User: The target is a PqqD family protein from Xanthomonadaceae.

Target sequence: MTVTTQSVTLASKVVASDDVLMQAVGDEVVLLDLASERYFGLDPVGTRIWELLPEREDLAAIHLALCDEFAAEPSRIEQDLLSLVQTLSEAGLVKVA

Starting minibinder: MPYYRGGKKGRPSELREFNGESKEAKQLNKDPKEYPKLGLKDKKVEKEFEKEFKKIAKELLKQ

Computed backbone of the complex, before any changes:
């Protein structure tokens, strides 16, 4: 019911907000937030994170998937995943539980 | 530092917001909330909205 900004951790469960629509174009996506009528874009890495939100139980599971898919240090992937999710939450695009 | 997956380059993602005054965004923003909620109306309206959204998304990403 309320959008909150809270500490995002690997234990967090994250879903898209109810009024956010997604359209994939190639390996990027455009998000439309119907509540604010704003459009957002995610590059290929962010798009992969967005796609994994409904497929994994929490950010720890998403982190593992990203580590399997990308050639980067796990700690860097974790840092970047948490940062993006925090930004998405602050924009009202996801709900964090 | 860039990530790689099958030849793709990526930075850990930043959220990009498109200019709400762009011609493409204005086309869809006319009544964006009506289509998904009124999609209860029928599937034809929902499909038309999805078609237009995809067109707009492609134009926005060209910027």
């Amino acid at each position: 019911m309320t959008v909150t900004t809270q500490s995002v951790t690997l234990a967090s469960k994250v879903v898209a907000s109810d009024d956010v629509l997604m359209q994939a174009v190639g390996d990027e996506v455009v998000l439309l937030d119907l509540a604010s009528e704003r459009y957002f874009g995610l590059d290929p890495v962010g798009t992969r994170i967005w796609e994994l939100l409904p497929e994994r139980e929490d950010l720890a599971a998403i982190h593992l998937a990203l580590c399997d898919e990308f050639a980067a240090e796990p700690s860097r992937i974790e840092q970047d995943l948490l940062s993006l999710v925090q930004t998405l939450s602050e924009a009202g695009l996801v709900k964090v539980a | 530092m860039p990530y790689y997956r099958g030849g793709k380059k990526g930075r850990p993602s930043e959220l990009r917001e498109f200019n709400g005054e762009s011609k493409e965004a204005k086309q869809l923003n006319k009544d964006p909330k009506e289509y998904p909620k009124l999609g209860l109306k029928d599937k034809k309206v929902e499909k038309e909205f999805e078609k237009e959204f995809k067109k707009i998304a492609k134009e926005l990403l060209k910027q």

Model: All structures and binding effects here are model predictions, not experimental findings.

User: Are the binder mutations P12R, S13A and R16Y together likely to hurt the interaction?

Model: Yes, predicted binding is weaker. In the starting binder, P12 grazes the target, S13 rests on target L84, and R16 forms a backbone hydrogen bond with target G41. The variant has no reliable pose, so no single mutation can be blamed. The starting design stays.

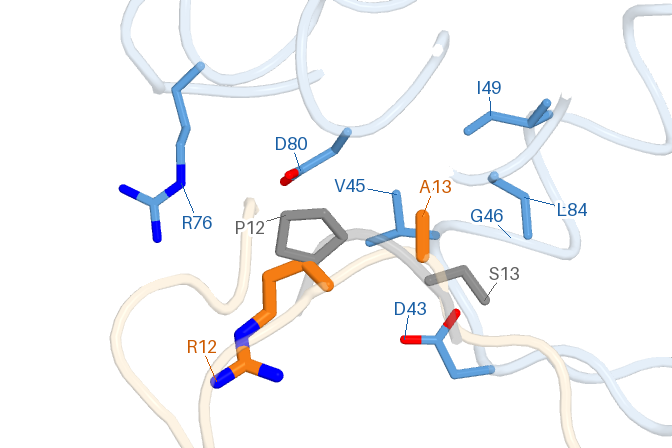
S13A and P12R near target V45, D80 and L84, with old side chains gray, new ones orange and target residues blue. These views use one predicted model apiece and draw its polar contacts as dashes; a bond that most other predictions lack is treated as absent in the text.

User: Is binding increased, decreased or unchanged with P12D and P32W?

Model: Increased, in the prediction, and both carry forward. In the binder's first helix, P32 only skims the target, whereas W32 lies against target L21 and L34. Binder D12 makes little contact, while binder K33 gains a salt bridge to target E37. Covering the leucines may help, but neither mutation is tested alone.

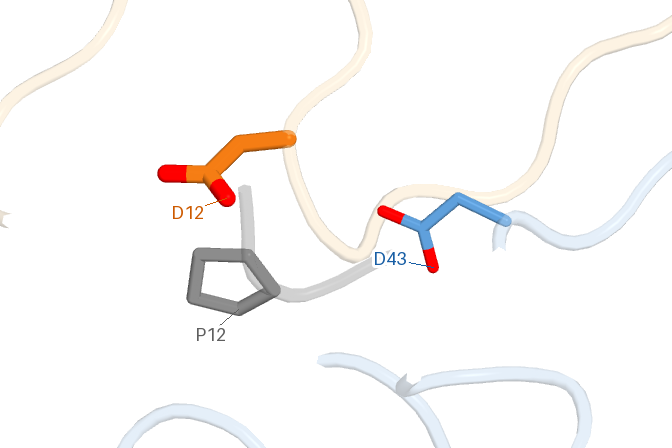
P12D beside target D43, with the old binder overlaid on the new pose.

User: Does the binder bind better with A57L?

Model: No, it is predicted to bind worse. A57, in the second helix, fits against target Q23 and V30. Leucine also reaches target V25, but binder F53 loses target L21 and M22, suggesting that the extra bulk shifts the helix.

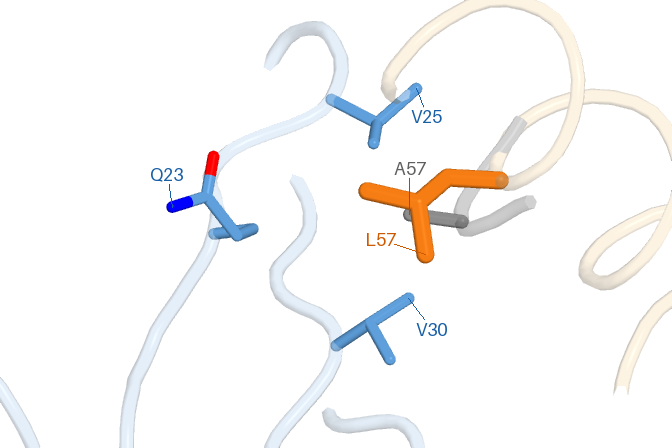
A57L with target Q23, V25 and V30.

User: How does a variant with M1S, S13A and E14Y rank against the best design so far?

Model: Far below it in predicted binding. Beforehand, binder M1 contacts target E69, binder S13 contacts target V45, and binder E14 only brushes the surface. The variant cannot be placed with confidence. It shares S13A with the first variant, which is suggestive but does not isolate a cause.

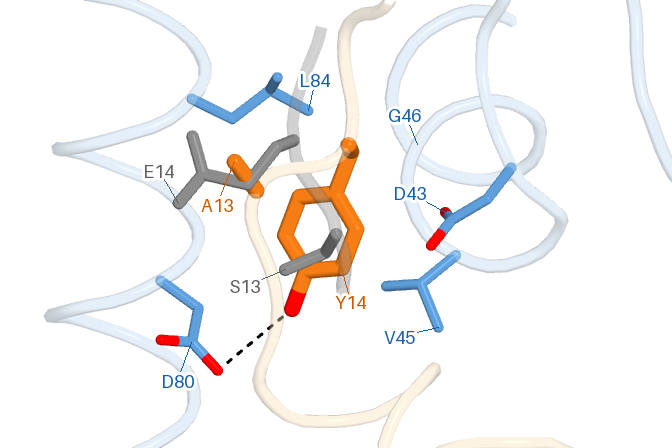
E14Y and S13A near target D43, V45, D80 and L84.

User: Does L28F give the target a stronger partner?

Model: Yes, a stronger one by prediction, and F28 is kept. In the first helix, L28 hardly reaches target L32 and Y39. The larger ring settles against target L32, plausibly improving hydrophobic packing, although binder W32 loosens its contact with target L34.

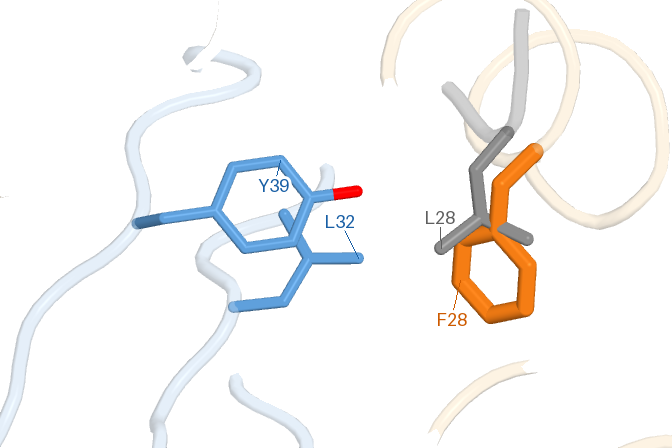
L28F with target L32 and Y39.

User: Are R16M and L60F likely to hurt?

Model: Yes, the model expects weaker binding. Binder M16 keeps the strand's backbone bond to target G41 but loses arginine's packing there. In the second helix, F60 contacts target Y39 just as leucine does. These small differences do not clearly explain the decline.

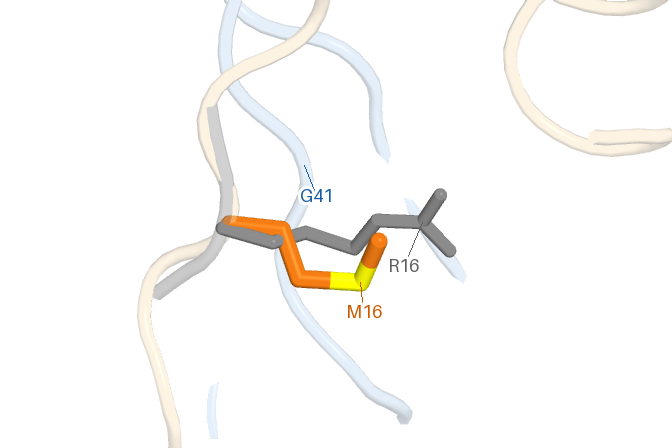
R16M beside target G41.

User: How would you classify the effect of E14D and E17D on binding?

Model: Predicted binding decreases. Both mutations shorten an acidic side chain. Loop position 14 stays peripheral, and strand position 17 keeps its salt bridge to target R38 and its contact with target F40. Binder F18 loses target V30, but hydrogen bonds appear elsewhere, so the cause is unclear.

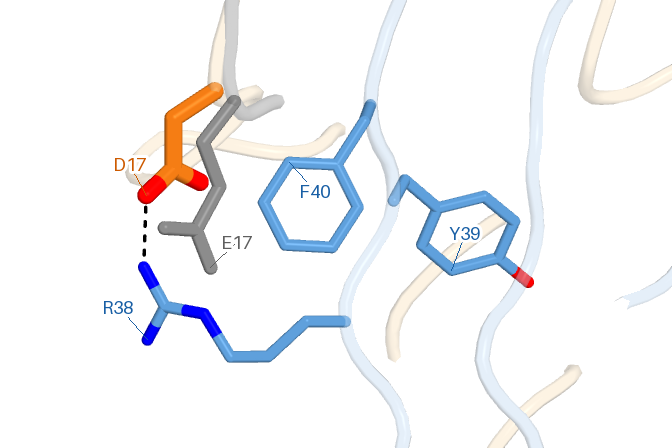
E17D with target R38, Y39 and F40.

User: Is binding better with W32V?

Model: Yes, modelled binding is better, and V32 carries forward. In the best design so far, W32 only grazes target L34. Valine sits against that leucine, and binder K33 gains a hydrogen bond to its backbone. With binder F28 present, a compact hydrophobic residue may let the helix seat more closely.

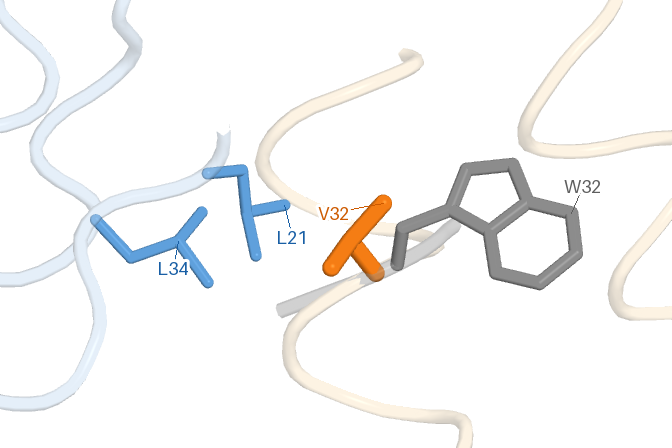
W32V with target L21 and L34.

User: Where does Y4R rank against the best design so far?

Model: About level in predicted binding, so Y4 stays. This loop tyrosine brushes target A71 and R76, and arginine is just as loosely placed near target D43 and V45. Neither appears to contribute much.

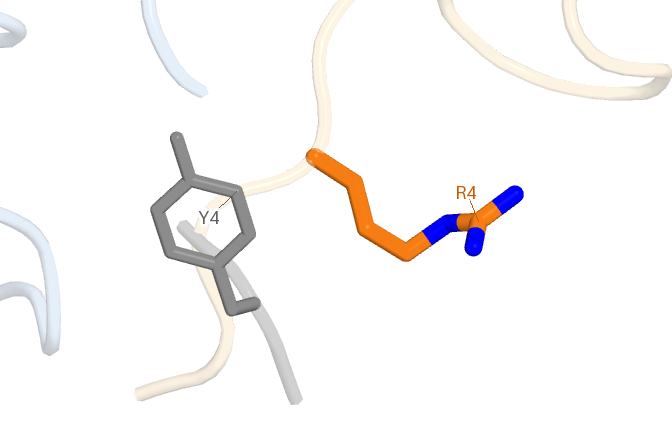
Y4R, with the old binder overlaid on the new pose.

User: Does E14F make a stronger partner?

Model: No, a roughly equivalent one in the model, and it is not kept. Unlike the peripheral glutamate, F14 contacts target D43, V45, G46, D80 and L84 and forms a backbone bond with D43. Meanwhile, binder Y4 replaces Y3 against target V45 and F70. The contacts do not explain why the added packing brings no gain.

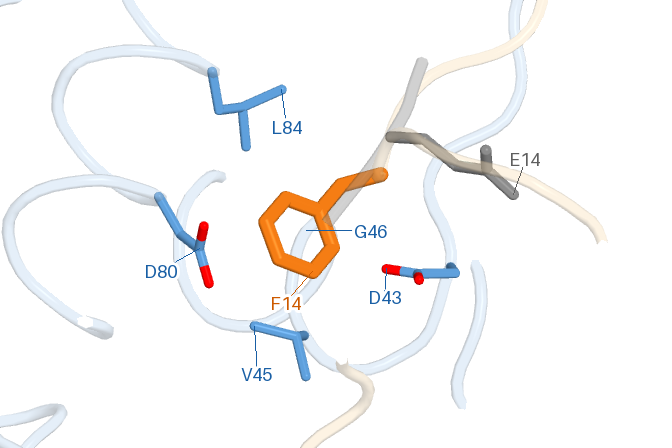
E14F among target D43, V45, G46, D80 and L84.

User: Would I56L and L61Y hurt the interaction?

Model: Yes, they are predicted to weaken it. In the second helix, either residue at 56 contacts target Y39. Binder Y61 retains leucine's contacts with target V25 and V30 and adds hydrogen bonds to target E28, V29 and L42. However, binder Y3 and K33 lose their bonds to target D80 and L34, respectively, which may outweigh those gains.

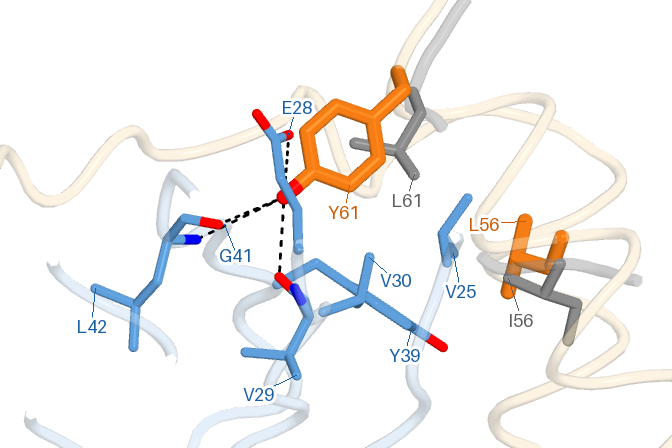
L61Y and I56L near target V25, E28, V30 and Y39.

User: Does R16P increase binding, decrease it or leave it unchanged?

Model: It greatly decreases predicted binding, leaving no dependable pose. Binder R16 pairs with target G41 through the backbone. Proline lacks an amide hydrogen and restricts backbone shape, so it probably disrupts the strand pairing.

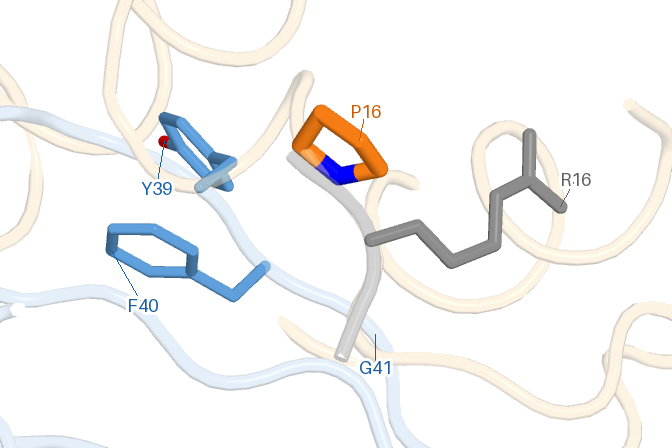
R16P near target Y39, F40 and G41, with the variant overlaid on the earlier pose.

User: Does the binder do better with S13P?

Model: No, computed binding is about the same, so S13 stays. Serine contacts target V45, and its backbone bonds to target D80. Proline has no consistent contact, but binder Y4 takes over from Y3 at target V45, F70 and D80, suggesting an adaptable loop.

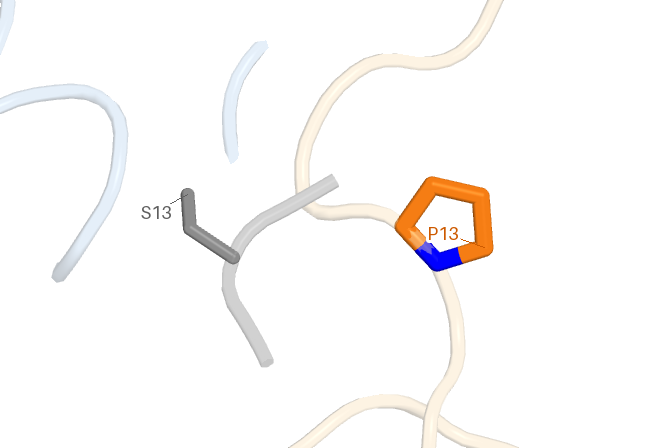
S13P, with the old binder overlaid on the new pose.

User: How should the variant with F18D, N29H and E50D be ranked?

Model: Far below the best design so far in predicted binding, with no reliable pose. Binder F18 pairs with the backbone of target Y39 and lies against target V30 and Y39 through G41. Binder N29 hydrogen-bonds to target Y39, while binder E50 scarcely reaches target Q23. A charge in the ring's hydrophobic site is a plausible cause, though not an isolated one.

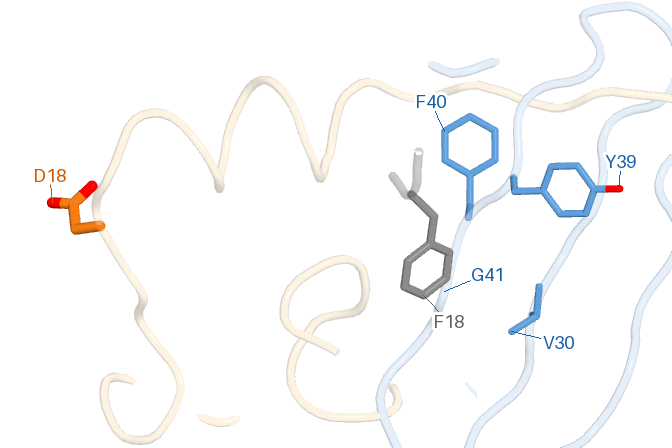
F18D near target V30, Y39, F40 and G41, with the variant overlaid on the earlier pose.

User: Does the target get a stronger partner with Y4L?

Model: No, the prediction is about equivalent, and Y4 stays. Leucine, like tyrosine, only skims target A71. Binder R5 and E14 gain hydrogen bonds while binder Y3 loses contacts, changes that may offset each other.

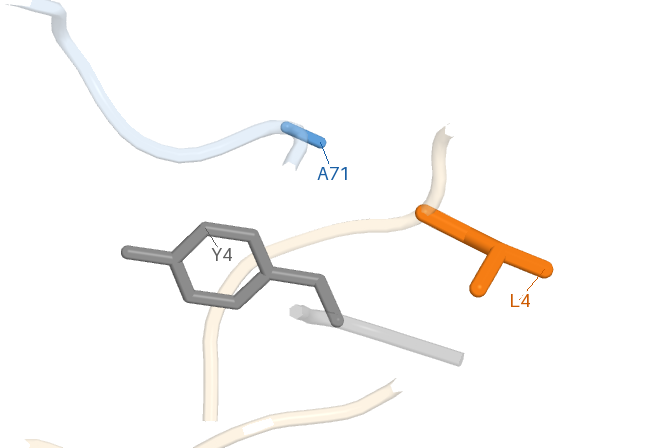
Y4L beside target A71, with the old binder overlaid on the new pose.

User: Are D12P, S13P and P36I likely to hurt?

Model: No, they are predicted to help, and all are kept. The binder loop gives up D12's salt bridge to target R76 and S13's hydrogen bond to target D80. Instead, both prolines rest on target D80, and P13 also covers target V45 and L84. Binder I36 lightly touches target L34, where P36 has no steady contact. Adjacent prolines may stiffen the loop in a useful shape, but I36 could also contribute. S13P alone makes little difference.

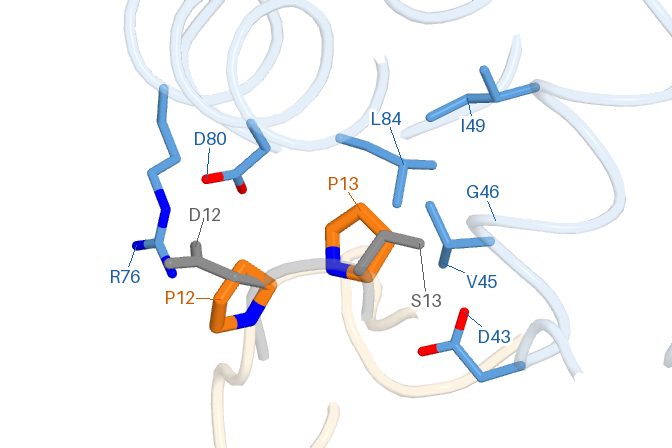
S13P and D12P near target V45, R76, D80 and L84.

User: Which design is best overall?

Model: That last variant, whose predicted binding is far better than the starting design's. It carries S13P, L28F, P32V and P36I, with position 12 back to proline.

Final sequence: MPYYRGGKKGRPPELREFNGESKEAKQFNKDVKEYIKLGLKDKKVEKEFEKEFKKIAKELLKQ

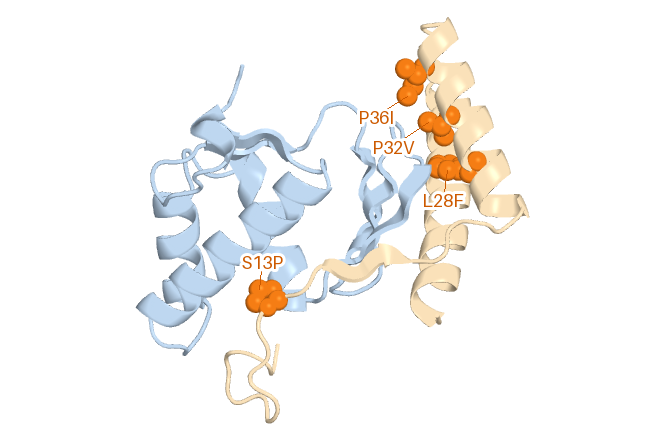
The final complex, with the target pale blue, the binder pale orange and side chains that differ from the start as orange spheres.

User: What does this target want from a binder?

Model: The predictions favor a binder strand whose backbone, at positions 16 and 18, pairs with target G41 and Y39. Hydrophobic binder L15 sits among target F40, L42, L88 and L93, aromatic binder F18 covers target V30 and Y39, and acidic binder E17 meets target R38.

In the first helix, they favor an aromatic residue at 28 against target L32, a compact hydrophobic one at 32 against target L34, and polar N29 and K33 bonding to target Y39 and E37. The second helix supplies nonpolar F53, I56, L60 and L61 around a small A57. Paired loop prolines at 12 and 13 suit the surface around target D80, while binder position 4 tolerates varied side chains.

The predictions argue against proline at binder position 16, extra bulk at 57 and, less certainly, charge at 18 or alanine at 13.